A helical protein surface that mixes aliphatic and aromatic side chains with charged ones poses a chemical problem: a binder must bury the oily groups without leaving the polar ones short of partners. The target here was a WXG100 family type VII secretion target from Bacteroides, possibly one domain of a larger protein, and the binder was a 67-residue minibinder. Nothing was tested at the bench, so all structures and binding effects are model predictions.

Target sequence: MAWGDPTSLKFDVSEISKMRTQIQNTSKDLASFKTTLLQEVENLKNNWKTPAGKKFTEEVDTDWAKQVDKYITIIDAVDELLEVAEKSYREVEEEVNKVSF

Starting binder sequence: MSLEKELKELYKIVNEIDDDYKKLEKIAEKLEKNGKDTNKILKIIVKDAEKQKEKQKKLIKLVKKLN

The two are predicted to dock like this:
Amino acid sequence: MAWGDPTSLKFDVSEISKMRTQIQNTSKDLASFKTTLLQEVENLKNNWKTPAGKKFTEEVDTDWAKQVDKYITIIDAVDELLEVAEKSYREVEEEVNKVSF
Amino acid sequence: MSLEKELKELYKIVNEIDDDYKKLEKIAEKLEKNGKDTNKILKIIVKDAEKQKEKQKKLIKLVKKLN
Repeated sequence: MAWGDPTSLKFDVSEISKMRTQIQNTSKDLASFKTTLLQEVENLKNNWKTPAGKKFTEEVDTDWAKQVDKYITIIDAVDELLEVAEKSYREVEEEVNKVSF
Repeated sequence: MSLEKELKELYKIVNEIDDDYKKLEKIAEKLEKNGKDTNKILKIIVKDAEKQKEKQKKLIKLVKKLN
């Protein structure tokens, strides 16, 4: 990655920050949606007791909820990488700004 | 019967969500291995996360409709 090259600086700190904001909002929304869906599925279990309904609701309670947690974990890890990149970019920009042409 | 149609749609959405998770895993692995295109890979991850949110909203709406 060409962090110190002034002519190839395509990482705008505002772009990094924008992506971080989008990921953080998505992570919070996915956690909230998980909670809401699990609540609705509990209601559905009580109202839809056929073998097909029971199978679906059990799969949501176990497999889907687990995969949502893994998804959130991955995008949170991406946000941590962006935090490091944002800090590194700013540090390189400060060093470049000290050098006169 | 409407219930069977609704159940098929629910399973379709759940399968699409699982596929999106598998795609994100592969994209995240590329991010760890490929430093040159990190910004492009990150934009793909952000876009995938937005699509995942929309699919979960649809799933919630359909489940609420059945309640």

Each variant was built from the baseline, the best design up to that point, and compared with it. The starting design could not be placed reliably on the target.

Y21M+N39K likely made the binder neither tighter nor looser than the baseline. The pair replaced an aromatic ring in binder helix 1 with a flexible thioether and added a positive charge to helix 2. Placement remained uncertain, so no contacts could be compared, and the pair was dropped.

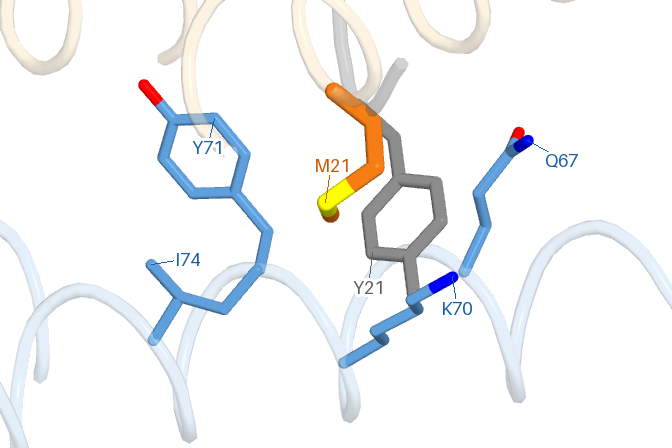
Y21M near target Gln67, Lys70, Tyr71 and Ile74, with the old side chain in gray, the new one in orange and target residues in blue. In every panel, a dashed line is a polar contact in that particular model; some don't hold up in repeat predictions, and the text doesn't count them.

When K53Y was made, predicted binding went down. A flexible cation in binder helix 2 became a bulky, neutral phenol. Neither design docked convincingly, which left the loss unexplained, and the lysine was retained.

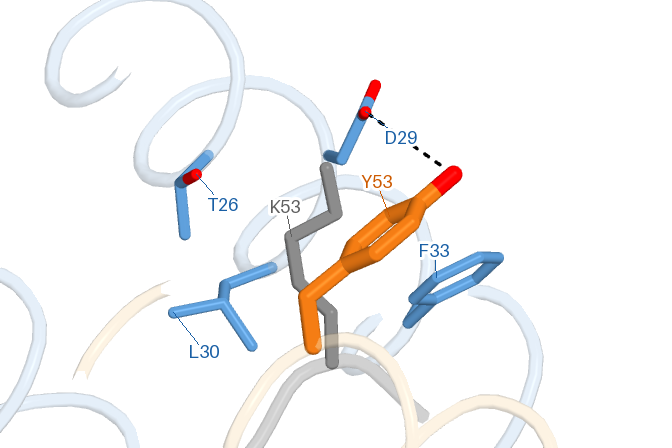
K53Y near target Thr26, Asp29, Leu30 and Phe33.

Taken on its own, N39S appeared binding-neutral in the model. It exchanged an amide in binder helix 2 for a smaller hydroxyl group without settling the binding mode, and the baseline was unchanged.

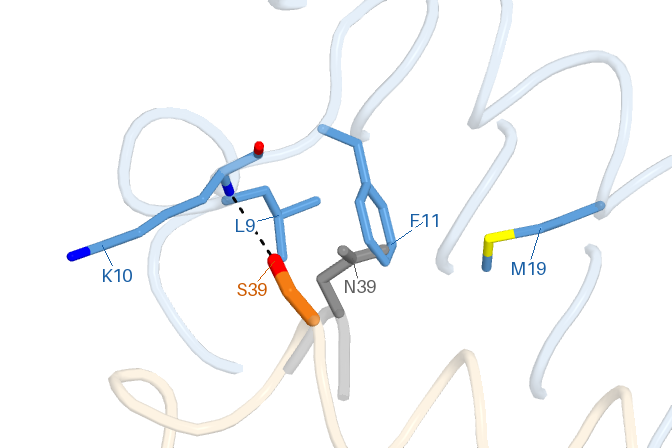
N39S near target Leu9, Lys10, Phe11 and Met19.

L7I+Q52E was predicted to leave the binder about as tight as the baseline. The first substitution moved a hydrophobic branch closer to the backbone of binder helix 1, and the second turned an amide in helix 2 into an acid of similar shape. No dependable interface emerged, and neither was kept.

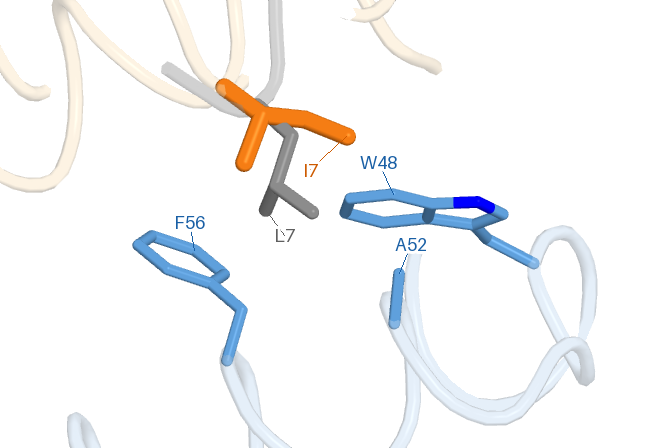
L7I near target Trp48, Ala52 and Phe56.

With Q56N, computed binding fell. The amide in binder helix 2 was preserved on a shorter side chain. Asparagine has less reach than glutamine and suits helices less well, but without a trustworthy complex either cause was conjecture. The glutamine stayed.

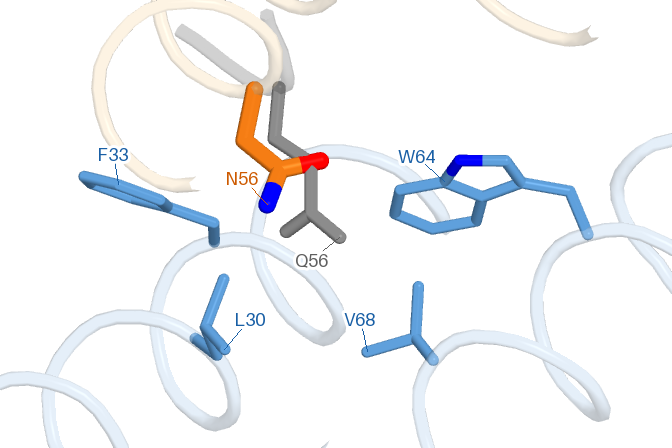
Q56N near target Leu30, Phe33, Trp64 and Val68.

By itself, K64L appeared to disfavor predicted binding. It replaced a positive charge near the end of binder helix 2 with a hydrophobic group. The geometry was again too uncertain to explain the result, and the substitution was discarded.

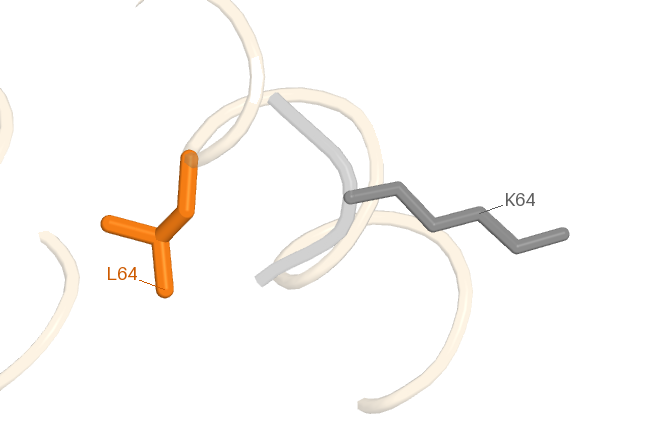
K64L, with the old binder laid onto the new pose and no target residue close enough to draw.

N67M was expected to give a looser binder than the baseline. The binder's C-terminal loop residue lost an amide able to donate and accept hydrogen bonds, although no specific partner could be assigned in either design. The asparagine was retained.

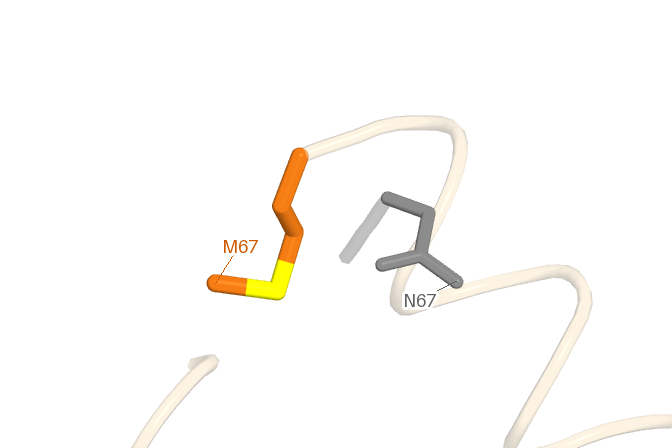
N67M, with the old binder superposed on the new pose and no target residue within drawing range.

Introducing L42K lowered modelled binding. A hydrophobic side chain in binder helix 2 became a charged one, which would be costly to bury. Docking remained ambiguous, so this explanation could not be checked, and the baseline stood.

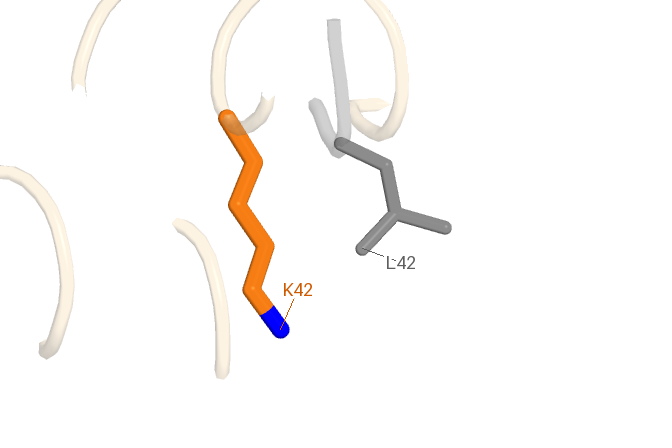
L42K, with the old binder overlaid on the new pose and no target residue near enough to show.

Taken alone, L3E appeared to favor predicted binding strongly. Whereas the leucine design had no defined position on the target, the new Glu3, at the start of binder helix 1, hydrogen-bonded to and rested against target loop residues Trp48 and Thr50. A carboxylate can accept hydrogen bonds that leucine cannot, and these plausibly fixed the register of the helix. An acid near a helix N-terminus may also stabilize the helix itself. This variant became the baseline.

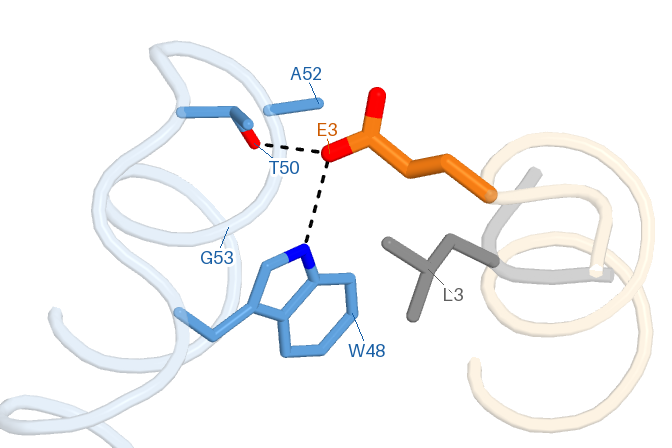
L3E near target Trp48, Thr50, Ala52 and Gly53.

Y11K likely made the binder far looser than the new baseline. Binder Tyr11, in helix 1, had lain against target Phe56 and Glu59 and hydrogen-bonded to the latter. With lysine, the complex could no longer be modelled reliably. Although lysine could in principle pair with target Glu59, the result suggested that charge was no replacement for a ring offering both a packing face and a hydroxyl. The tyrosine stayed.

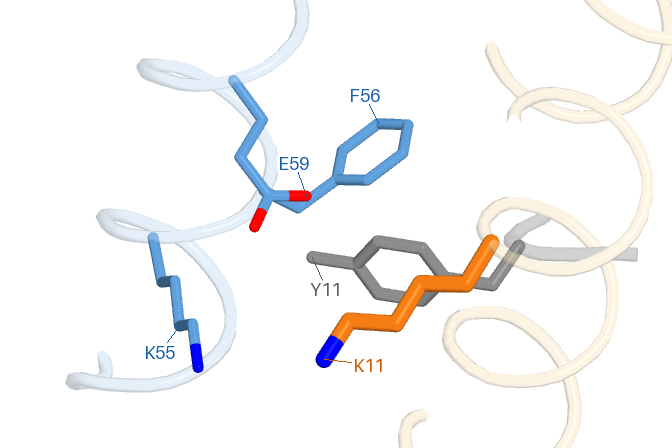
Y11K near target Lys55, Phe56 and Glu59.

When V14Y+N39S was made, predicted binding went up. In binder helix 1, Val14 had only grazed target Phe56, whereas Tyr14 packed against target Trp64 and Gln67 and hydrogen-bonded to Gln67. Binder Ser39 contacted target Phe11, as the asparagine had. Elsewhere, binder Tyr11 gained contact with target Trp64, binder Gln56 shifted from target Trp64 to Phe33, and binder Glu50 lost a hydrogen bond to target Thr26.

The longer reach of tyrosine offered a plausible explanation. However, V14Y was not tested alone, and the neutral result for N39S came from a binder with no defined binding mode, so the credit could not be divided. Both substitutions entered the baseline.

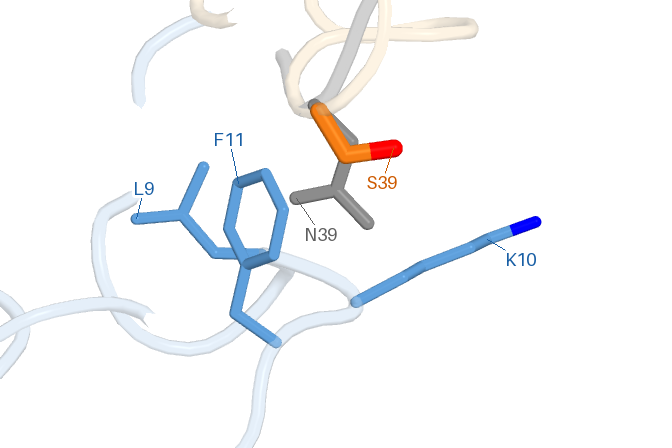
N39S near target Leu9, Lys10 and Phe11.

On its own, E3R appeared strongly unfavorable to computed binding. Binder Arg3 still touched target Trp48, but it exchanged the glutamate's hydrogen bonds to target Trp48 and Thr50 for one to the backbone of target Asn47. Binder Val63 gained contact with target Phe56, while binder Tyr14 lost its hydrogen bond to target Gln67, and binder Leu24 and Leu42 parted from target Ile75 and Met19, respectively. Together with the leucine result, this suggested that the target loop called for a hydrogen-bond acceptor, which arginine's side chain is not. The glutamate was retained.

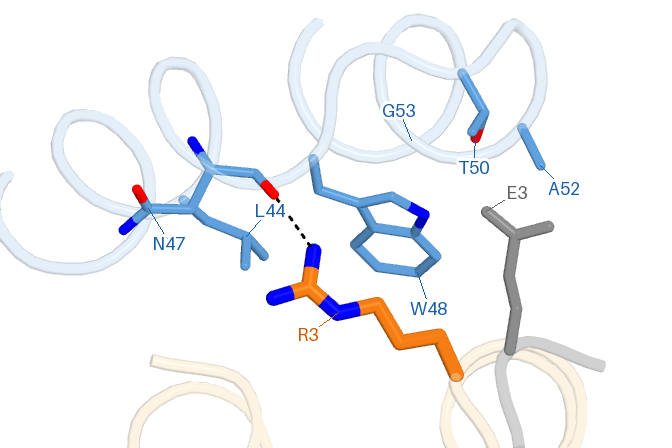
E3R near target Leu44, Asn47, Trp48 and Thr50.

L7F was predicted to make the binder much looser than the baseline. Binder Leu7, in helix 1, had packed against target Trp48 and Phe56, and phenylalanine kept these partners while adding target Ala52. Further along that helix, however, binder Tyr11 lost target Trp64, and binder Tyr14 lost both its packing and its hydrogen bond with target Gln67. The larger ring may have wedged the helix away from the surface. The substitution was rejected.

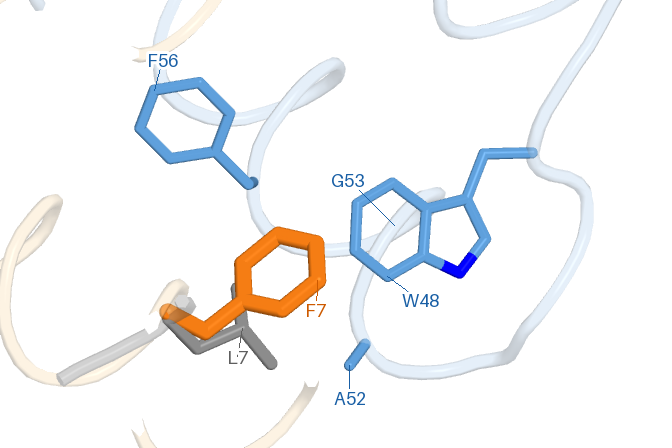
L7F near target Trp48, Ala52, Gly53 and Phe56.

With K64N, modelled binding fell sharply. Binder Lys64 had lain against target Glu40, and asparagine kept that contact and added a hydrogen bond. Binder Gln56 and Val63 gained contacts with target Trp64 and Val41, respectively, but helix 1 lost ground: binder Leu7 left target Phe56, binder Tyr11 left target Trp64, and binder Tyr14 no longer hydrogen-bonded to target Gln67. Since both leucine and asparagine fared worse at this position, a positive charge near target Glu40 may have mattered, although no salt bridge was seen. The lysine stayed.

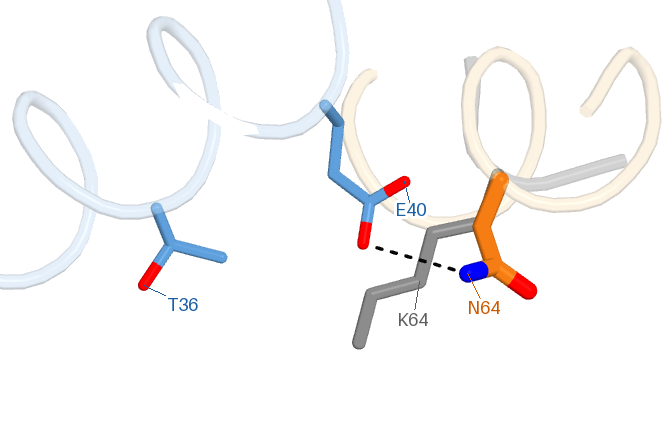
K64N near target Thr36 and Glu40.

Taken as a pair, Y11I+G35D appeared to disfavor predicted binding heavily. The binder adopted a different pose. Where its Tyr11 had engaged target Phe56, Glu59 and Trp64, isoleucine made no consistent contact. Binder Gly35, in the loop between the helices, had no regular target partner, and aspartate merely brushed target Asn47. Loss of the tyrosine was consistent with the Y11K result, but replacing a flexible loop glycine could also have contributed. Neither substitution was kept.

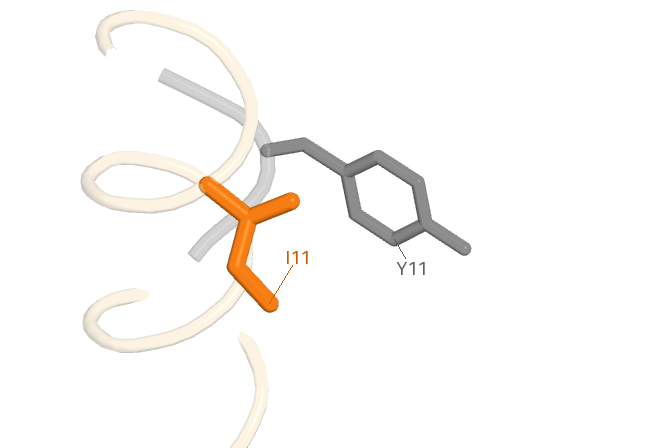
Y11I, with the old binder laid onto the new pose and no target residue close enough to draw.

E32A likely made the binder tighter than the baseline. Binder Glu32, near the end of helix 1, had rested against target Trp3, whereas alanine contacted target Met1. A small, helix-favoring side chain may have suited these hydrophobic N-terminal residues better than a carboxylate, although the exchange of contacts did not clearly explain the gain. The substitution was carried forward.

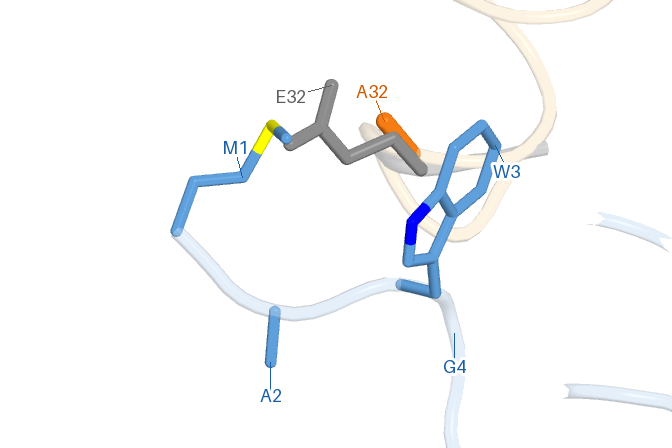
E32A near target Met1, Ala2, Trp3 and Gly4.

The best design overall carried L3E+V14Y+E32A+N39S. It was predicted to bind far better than the starting design, through a confidently modelled interface involving both binder helices.

Final binder sequence: MSEEKELKELYKIYNEIDDDYKKLEKIAEKLAKNGKDTSKILKIIVKDAEKQKEKQKKLIKLVKKLN

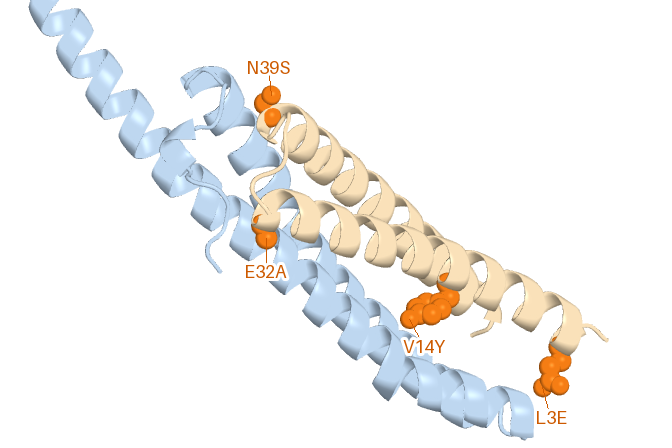
The final complex, with the target in pale blue, the binder in pale orange and side chains that differ from the start as orange spheres.

The predictions favored a binder whose first helix combined hydrogen bonding with closely fitted packing. Binder position 3 was best served by an acidic acceptor for target Trp48 and Thr50, and position 7 by a medium-sized aliphatic group against target Trp48 and Phe56. Tyrosines at binder positions 11 and 14 lay against target Trp64 and hydrogen-bonded to target Glu59 and Gln67, respectively, although Tyr14 was supported only together with Ser39. Alanine was preferred to glutamate at binder position 32, and lysine was preferred at position 64, beside target Glu40.

The rest of the interface was supported mainly by the final model. Binder Tyr21 and Leu24 covered target Tyr71 and Ile74, binder Leu42 sat against target Phe11, Met19 and Leu82, and binder Leu59, Ile60 and Val63 surrounded target Leu37. Among the polar residues, binder Lys53 formed a salt bridge with target Asp29, binder Gln56 lay against target Leu30 and Phe33, and binder Asn67 hydrogen-bonded to target Glu40 and the backbone of target Leu44. These roles fitted the early losses at binder positions 42, 53, 56 and 67 without establishing their cause.

The predictions argued against leucine or arginine at binder position 3, phenylalanine at 7, loss of the tyrosine at 11 and removal of the charge at 64. They also disfavored gaining a local contact at the expense of the wider fit of helix 1.